Designing a two-helix minibinder against a Mesorhizobium Rrf2 family protein

This site on an Rrf2 family protein from Mesorhizobium presents a long stretch of hydrophobic side chains, interrupted by charged residues and bordered by loops with exposed backbone. A binder has to cover the greasy surface without crowding it or stranding polar groups. All structures and outcomes here are computed predictions, and none has been checked by experiment.

The target sequence: MKRNSRLSASLHALVHMAQVPDQPMTSEEIAGWLHTNPVVVRRMVAGLREAGILSAARGHGGGWTLARPATSISLADVATALEESFLSINTQPENPSCLVERSVNRHLDGFRLEVEQLLAAKLARVTLADIATECGEGIAAYKENRHAV

The starting binder, 68 residues in two helices: SIINEIIYEALKEILRELKRKLRIAEKLLKKLKKEGASKERIQQVKLVIKILKKEIKIIKKQMREVQQ

This is the structural model for those sequences.
């Protein structure tokens, strides 16, 4: 149930960092901002650091910043770094059944993998910069237009 | 979210293609039965139909879960 929750939370924080790249965020600030506990944030940050998406800021107070430009970080990169699938598709446990059912189940496992790979390819074409730009433009357009109507 | 929107649209495209393949396979099965094709050929097409129906069920389930 929580698979997409980690990805969504991580993406939310990363998009914010892409919008304000010169302001490092501490793990505590991330936890407060996302309304989640520090243990979850530490795991998220560790995976993202290991994948080269986040780096520790220098100096007192520290914090986290993007390790590379937001234009170079895709949604697929984030999902890979968190070791999460894009879907709630699980491999079926081995089930000794008749040969026909085992062959059907093996085919369906291949189908699930193919679907996952297709989704990964589609998400690989969307970067953090793409999302940060859309969010910023949407907010600005909303503010300019909402008081007129 | 944007991730869920991208996933949902991709699943919808996959579903359309699977339904198209299912219609073709069901039409082929009717033709083979009418023509008196071998039991082996009929059984192969029945297996394809069974697999397609299971694939459609998987995709529909994932589409519902993405919308939650």
């Amino acid at each position: 149930m929580k698979r997409n929750s980690r990805l969504s939370a991580s993406l939310h924080a990363l998009v914010h960092m892409a919008q304000v790249p010169d302001q490092p965020m501490t793990s505590e600030e991330i936890a407060g901002w996302l309304h989640t506990n520090p243990v979850v944030v530490r795991r998220m940050v560790a995976g993202l650091r290991e994948a080269g998406i986040l780096s520790a800021a220098r100096g007192h107070g520290g914090g986290w910043t993007l390790a590379r430009p937001a234009t170079s970080i895709s949604l697929a990169d984030v999902a890979t770094a968190l070791e999460e699938s894009f879907l709630s598709i699980n491999t079926q446990p081995e089930n000794p059944s008749c040969l026909v059912e085992r062959s059907v189940n093996r085919h369906l496992d291949g189908f699930r993998l193919e679907v996952e790979q297709l989704l990964a390819a589609k998400l690989a074409r969307v970067t953090l910069a793409d999302i940060a730009t859309e969010c910023g433009e949407g907010i600005a357009a909303y503010k300019e237009n909402r008081h007129a109507v | 979210s944007i991730i869920n929107e991208i996933i949902y649209e991709a699943l919808k495209e996959i579903l359309r293609e699977l339904k198209r393949k299912l219609r073709i396979a069901e039409k082929l099965l009717k033709k083979l039965k009418k023509e008196g094709a071998s039991k082996e050929r009929i059984q192969q097409v029945k297996l394809v139909i069974k697999i397609l129906k299971k694939e459609i069920k998987i995709i529909k389930k994932q589409m519902r879960e993405v919308q939650q």

Replacements are always in the binder, and the residues described as their contacts are always the target's. Each candidate is built from the running best and compared with it.

The first candidate is E13N + K54N + I59L + E65A. Originally, Glu13 forms a salt bridge with target Lys122, Lys54 lies against Val104 and Leu108, Ile59 meets Phe111 and Val115, and Glu65 grazes Ser88. Predicted affinity falls sharply. The salt bridge disappears, Asn54 keeps only Leu108, and Leu59 keeps only Phe111. Thinner coverage at several points probably adds up.

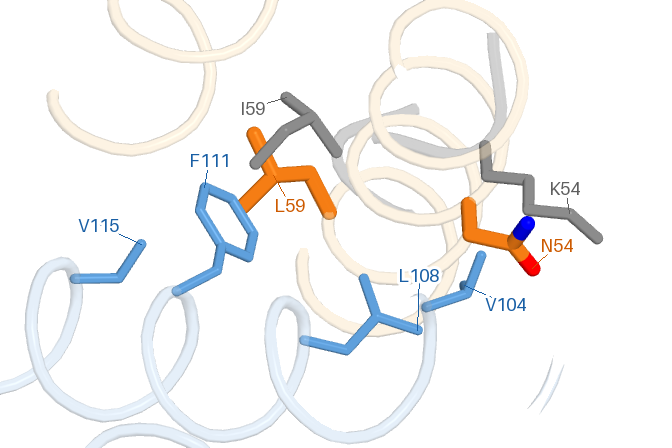
K54N and I59L beside target Val104, Leu108, Phe111 and Val115, with old side chains gray, new ones orange and target residues blue. Here and below, any dashes link polar atoms that lie close in one sampled model; the discussion ignores those that don't recur across predictions.

In L18G + I59W, both original residues rest on target Phe111, and Ile59 also reaches Val115. This is a far poorer predicted binder, with no reliable placement on the target. Glycine removes a side chain and tends to weaken helices, while tryptophan may be too bulky here.

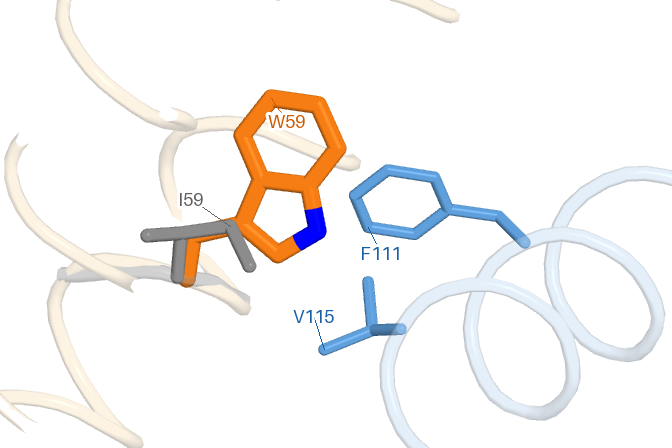
I59W laid onto the earlier design's pose, with target Phe111 and Val115.

Next is L11F + E55I + I59H + E65Q. Leu11 and Glu65 only brush the target, Glu55 hydrogen-bonds to His107 and lies on Phe111, and Ile59 covers Phe111 and Val115. Predicted binding is greatly reduced, and no dependable pose emerges. Putting a polar histidine against hydrophobic surface is one possible cause.

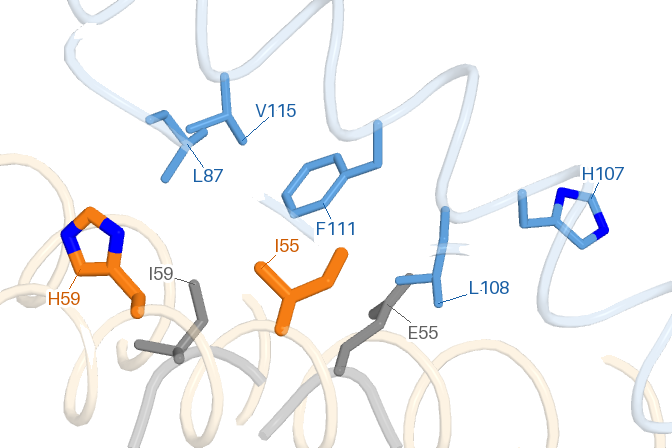
E55I and I59H with target Leu87, His107, Leu108, Phe111 and Val115.

L18F + E55L changes two residues that touch target Phe111, with Glu55 also bonding to His107. Predicted affinity falls a long way. Both new side chains contact Phe111 and Val115, but the binder shifts, and the start of its first helix loses Ile131, Leu7 and Leu123. Extra bulk in the middle may lever that end away.

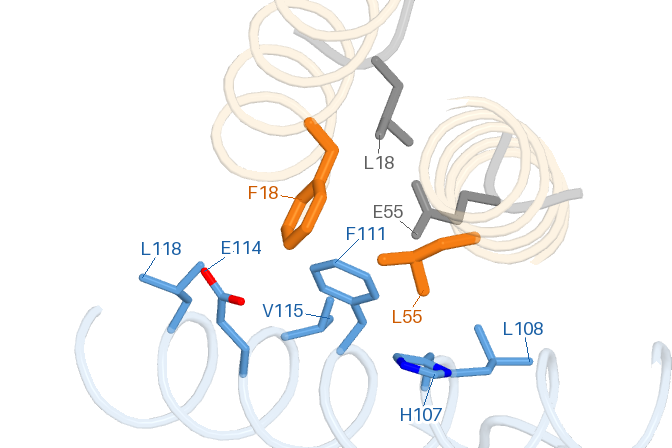
E55L and L18F with target His107, Leu108, Phe111, Glu114, Val115 and Leu118.

I7Y + L47D + K54D + Q62T follows. Ile7 sits on target Phe86 and Leu119, Leu47 skims Val100 and Val104, Lys54 covers Val104 and Leu108, and Gln62 touches Leu87 and bonds to the Ser88 backbone. The result is a poorer predicted binder. Tyr7 adds packing and a bond to the Leu87 backbone, but Thr62 loses the Ser88 bond and both aspartates make little or no contact. Short, charged side chains probably suit the Val104 patch badly.

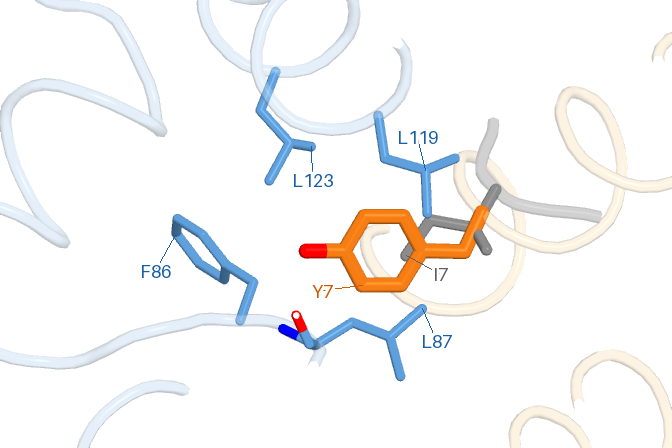
I7Y with target Phe86, Leu87, Leu119 and Leu123.

In I2V + K61F, Ile2 starts out against target Ile131, while Lys61 has no lasting partner. Predicted affinity rises, and both replacements are carried forward. Val2 keeps Ile131 and Phe61 just reaches Ser88. Elsewhere, binder Asn4 gains a bond to the Arg3 backbone and binder Ile58 meets Leu108. The pair may help the helices settle, though neither can be credited alone.

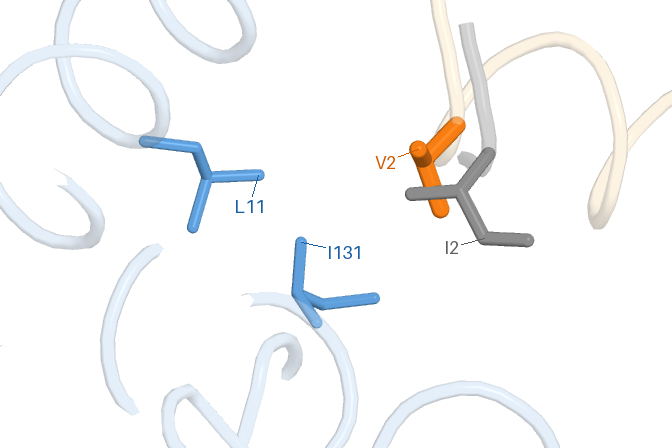
I2V with target Leu11 and Ile131.

I7Q + I14A + I51L + V66A alters the residues on target Phe86 and Leu119 (Ile7), Val115 (Ile14), and Val104 and His107 (Ile51), plus Val66, which grazes Arg3. Predicted binding is much reduced. The pose moves, Gln7 trades its hydrophobic partners for a bond to target Asn4, and Leu51 lies on Glu101 and Val104. Losing nonpolar bulk from the first helix plausibly unseats it.

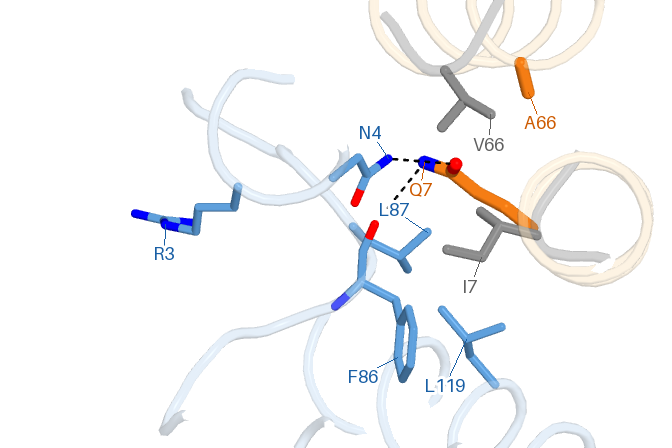
I7Q and V66A with target Arg3, Asn4, Phe86, Leu87 and Leu119.

I51L + E55S + I58M + I59L reworks the second helix, where the four original residues together cover target Val104, His107, Leu108, Phe111 and Val115. This candidate is a much poorer predicted binder. Leu51 slips off Val104, and the other three retain only Phe111. Leucine has the same formula as isoleucine but branches farther out, which may spoil the fit at 51 and 59.

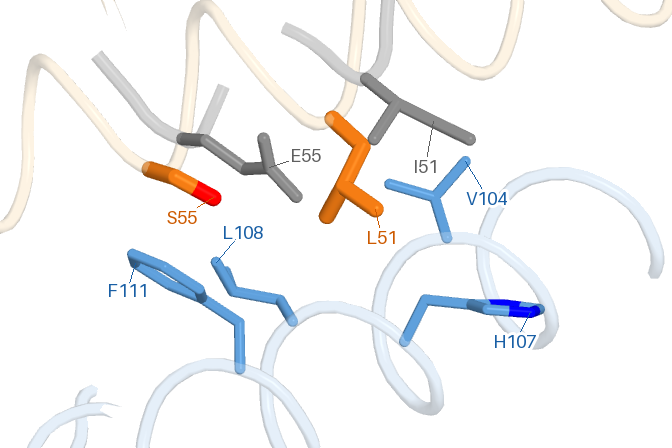
I51L and E55S with target Val104, His107, Leu108 and Phe111.

With S1P + L47F, the starting contacts are a hydrogen bond from Ser1 to target Ser8 and a light touch of Leu47 on Val100 and Val104. Predicted affinity falls. Phe47 settles against Val104 and His107, but proline has no hydroxyl for Ser8, binder Asn4 loses its bonds and binder Ile7 leaves Phe86. A loosened N-terminal end may outweigh the added packing.

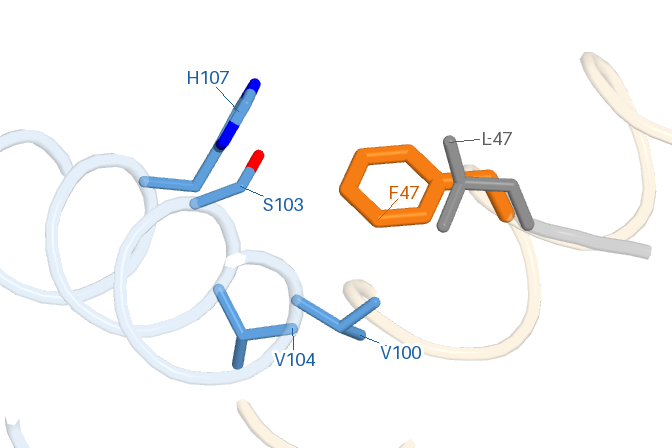
L47F with target Val100, Ser103, Val104 and His107.

E55N + E65D shortens Glu55, which contacts target His107 and Phe111, and Glu65, which skims Arg3 and Ser88. Predicted binding is severely reduced, leaving no trustworthy pose. Asparagine and aspartate both favor helices less than glutamate does, and Asn55 may lack the necessary reach.

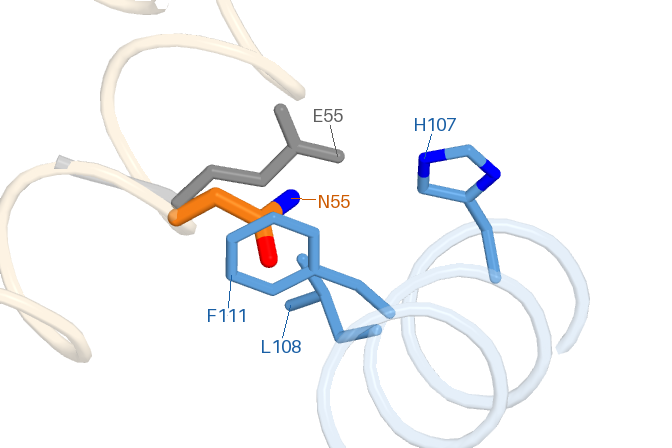
E55N laid onto the earlier design's pose, with target His107, Leu108 and Phe111.

V2A + A10I + L11K + I14M changes the first helix, where Val2 meets target Ile131, Ala10 meets Lys122, Leu11 brushes Leu87 and Val115, and Ile14 rests on Val115. Predicted affinity falls steeply, and the binder cannot be placed with confidence. Crowding at 10 or a charge near hydrophobic surface at 11 could be responsible.

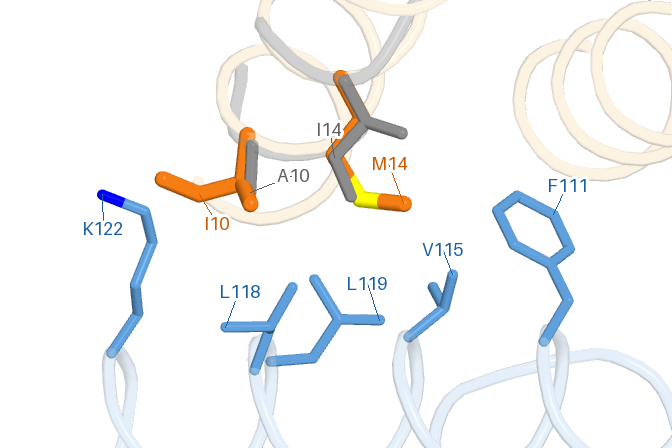
I14M and A10I laid onto the earlier design's pose, with target Phe111, Val115, Leu118, Leu119 and Lys122.

Then comes L29Y + E55F + F61Q + V66L. Leu29 has no regular target contact, Glu55 engages His107 and Phe111, Phe61 grazes Ser88, and Val66 grazes Arg3. It is a far poorer predicted binder. Phe55 spreads over His107, Leu108 and Phe111, and Leu66 lies against Arg3, but binder Lys54, Ile58 and Ile59 each lose a partner. The ring at 55 seems to displace its neighbors.

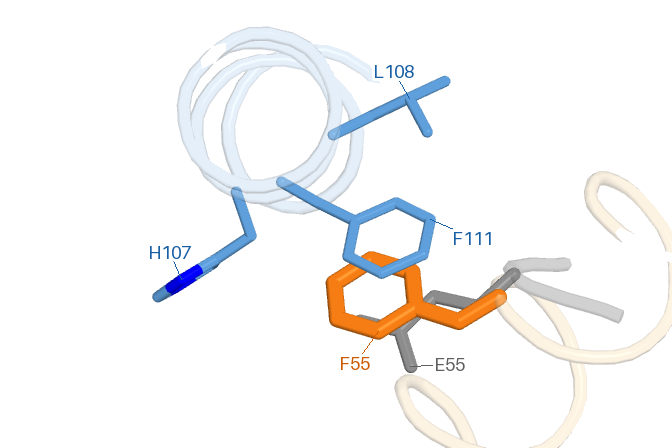
E55F with target His107, Leu108 and Phe111.

In S1A + N4H + I7R + I58Y, Ser1 initially bonds to target Ser8, and binder Asn4 to target Asn4 and the Arg3 backbone. Ile7 covers Phe86 and Leu119, and Ile58 covers Leu108 and Phe111. Predicted binding is heavily reduced. The bonds from 1 and 4 vanish, Arg7 only bonds to the Phe86 backbone, and Tyr58 contacts Asn90, Phe111 and Arg112. A charge in place of hydrophobic packing at 7 is a likely cost.

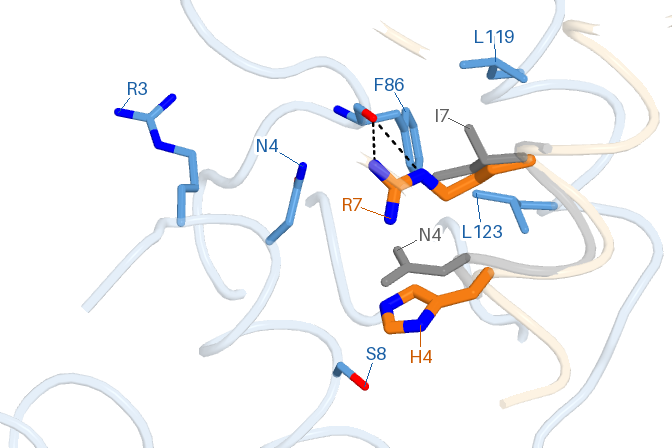
I7R and N4H with target Arg3, Asn4, Ser8, Phe86, Leu119 and Leu123.

N4Y + I7V + A10L + E55D replaces the binder's partners for target Arg3 and Asn4 (position 4), Phe86 and Leu119 (7), Lys122 (10), and His107 and Phe111 (55). Predicted affinity falls markedly. Tyr4 bonds to the backbone of target Asn4, Leu10 takes over Leu119 from the smaller Val7, and Asp55 keeps only Phe111. Binder Ser1, Ile14 and Ile51 also lose contacts, suggesting a disturbed fit along both helices.

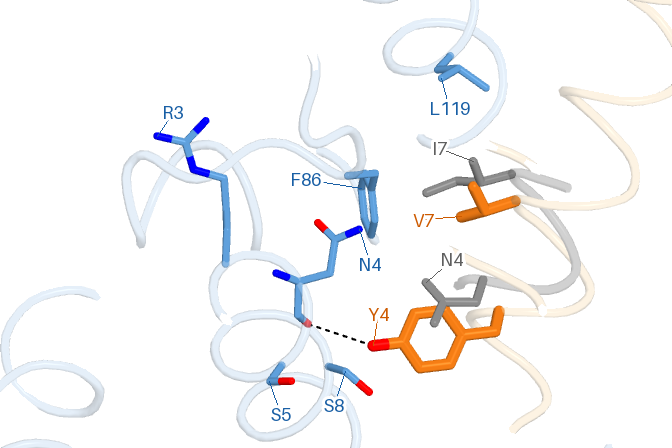
N4Y and I7V with target Arg3, Asn4, Ser5, Ser8, Phe86 and Leu119.

For I51Y + E65R, Ile51 begins on target Val104 and His107, and Glu65 skims Arg3 and Ser88. This is a poorer predicted binder. Tyr51 keeps both partners, yet binder Asn4 loses its bonds and binder Glu13 its salt bridge. Arg65 might be repelled by Arg3, but the local contacts offer no clear explanation.

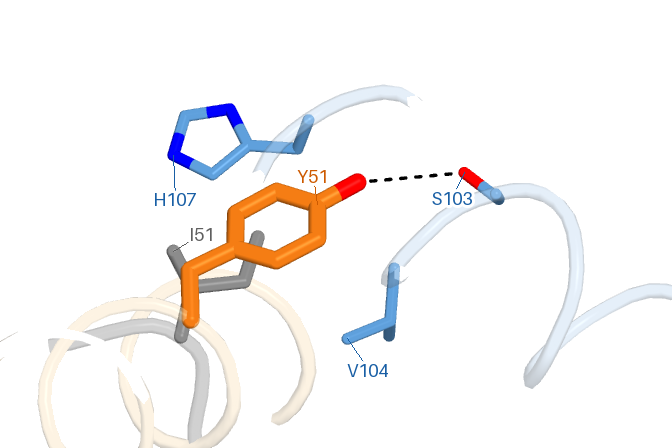
I51Y with target Ser103, Val104 and His107.

I3V + N4L + V66D + Q68W changes both ends of the binder. Ile3 rests on target Leu7 and Leu11, position 4 bonds to Arg3 and Asn4, Val66 grazes Arg3, and Gln68 grazes Lys2. Predicted binding is essentially unchanged, so the running best stays. Val3 also reaches Leu75 and Leu123, Leu4 lies against target Asn4 and Ser8, and Asp66 bonds to target Asn4. The original bonds at 4 appear dispensable when other contacts compensate.

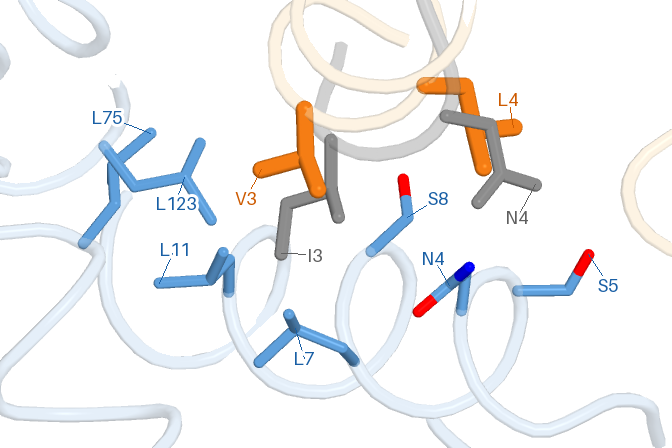
I3V and N4L with target Asn4, Ser5, Leu7, Ser8, Leu11, Leu75 and Leu123.

S1T + L47S + E55D + E65R involves Ser1, bonded to target Ser8, Glu55, on His107 and Phe111, and the lightly touching Leu47 and Glu65. Predicted affinity falls drastically, with no credible pose. The cause cannot be isolated, although a short side chain at 55 again accompanies a large loss.

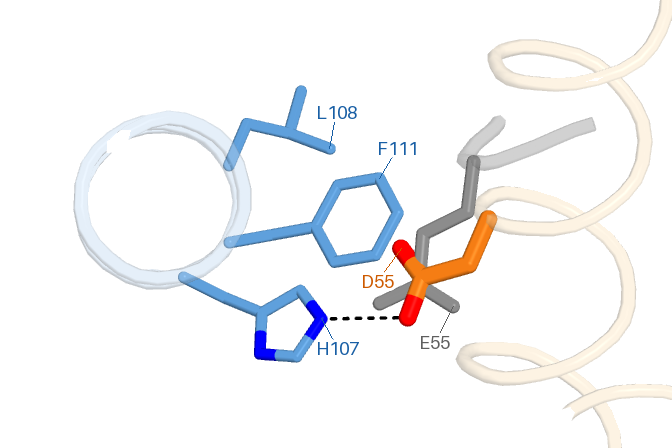
E55D with target His107, Leu108 and Phe111.

In E55Q + I58F + Q62N + V66L, Glu55 starts on target His107 and Phe111, Ile58 on Leu108 and Phe111, Gln62 on Leu87 and the Ser88 backbone, and Val66 at the edge of Arg3. Predicted binding is improved, and all four are carried forward. Gln55 keeps Phe111 without the His107 bond, Phe58 spans Leu87, Phe111 and Arg112, Asn62 preserves the backbone bond, and Leu66 lies against Arg3. The ring at 58 may usefully bridge the target's loop and helix, while glutamine retains glutamate's length at 55. The individual contributions remain unresolved.

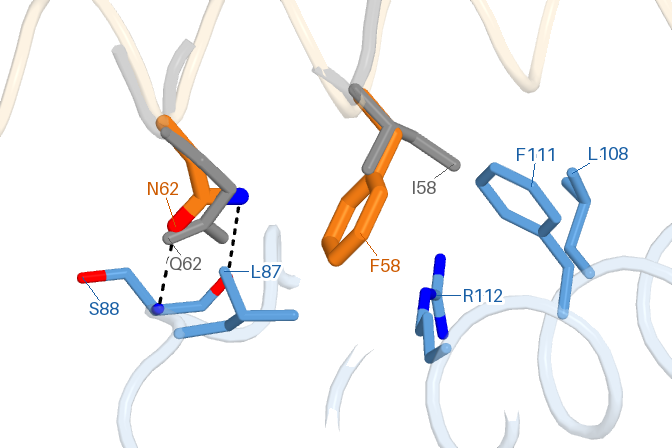
I58F and Q62N with target Leu87, Ser88, Leu108, Phe111 and Arg112.

That candidate is the best overall, a better predicted binder than the start, with a confidently modelled interface. It carries I2V + E55Q + I58F + K61F + Q62N + V66L.

Its sequence: SVINEIIYEALKEILRELKRKLRIAEKLLKKLKKEGASKERIQQVKLVIKILKKQIKFIKFNMRELQQ

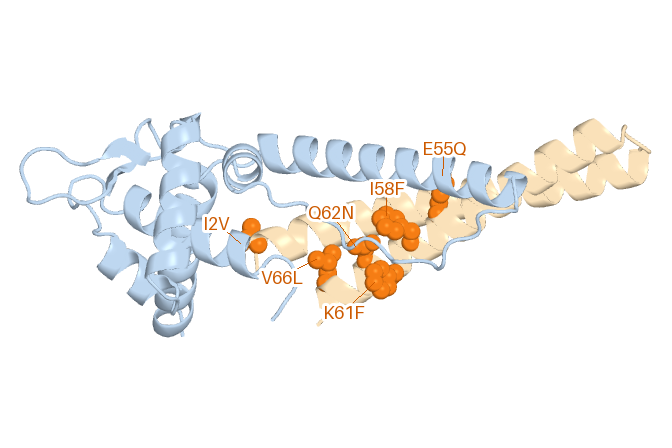
The final complex, with the target pale blue, the binder pale orange and side chains that differ from the start as orange spheres.

The predictions favor continuous, closely fitted hydrophobic coverage, though every position was changed alongside others. On the binder's first helix, that means branched aliphatic residues at 2 and 3 for target Ile131, Leu7 and Leu11, isoleucine at 7 for Phe86 and Leu119, a small alanine at 10, and Ile14 and Leu18 for Val115 and Phe111. On the second helix, they favor Ile51 and the long Lys54 over Val104, Ile59 on Phe111 and Val115, phenylalanine at 58 and 61, and an amide at 62 for the Ser88 backbone. Position 55 seems to need the length and polarity of glutamate or glutamine more than a bond to His107.

The changes to avoid, on this computed evidence, are short or hydrophobic residues at 55, strongly polar ones at 7, aspartates facing Val104, and swapping out Ile51 or Ile59, even for leucine. Added bulk is favored only where the rest of the interface stays seated.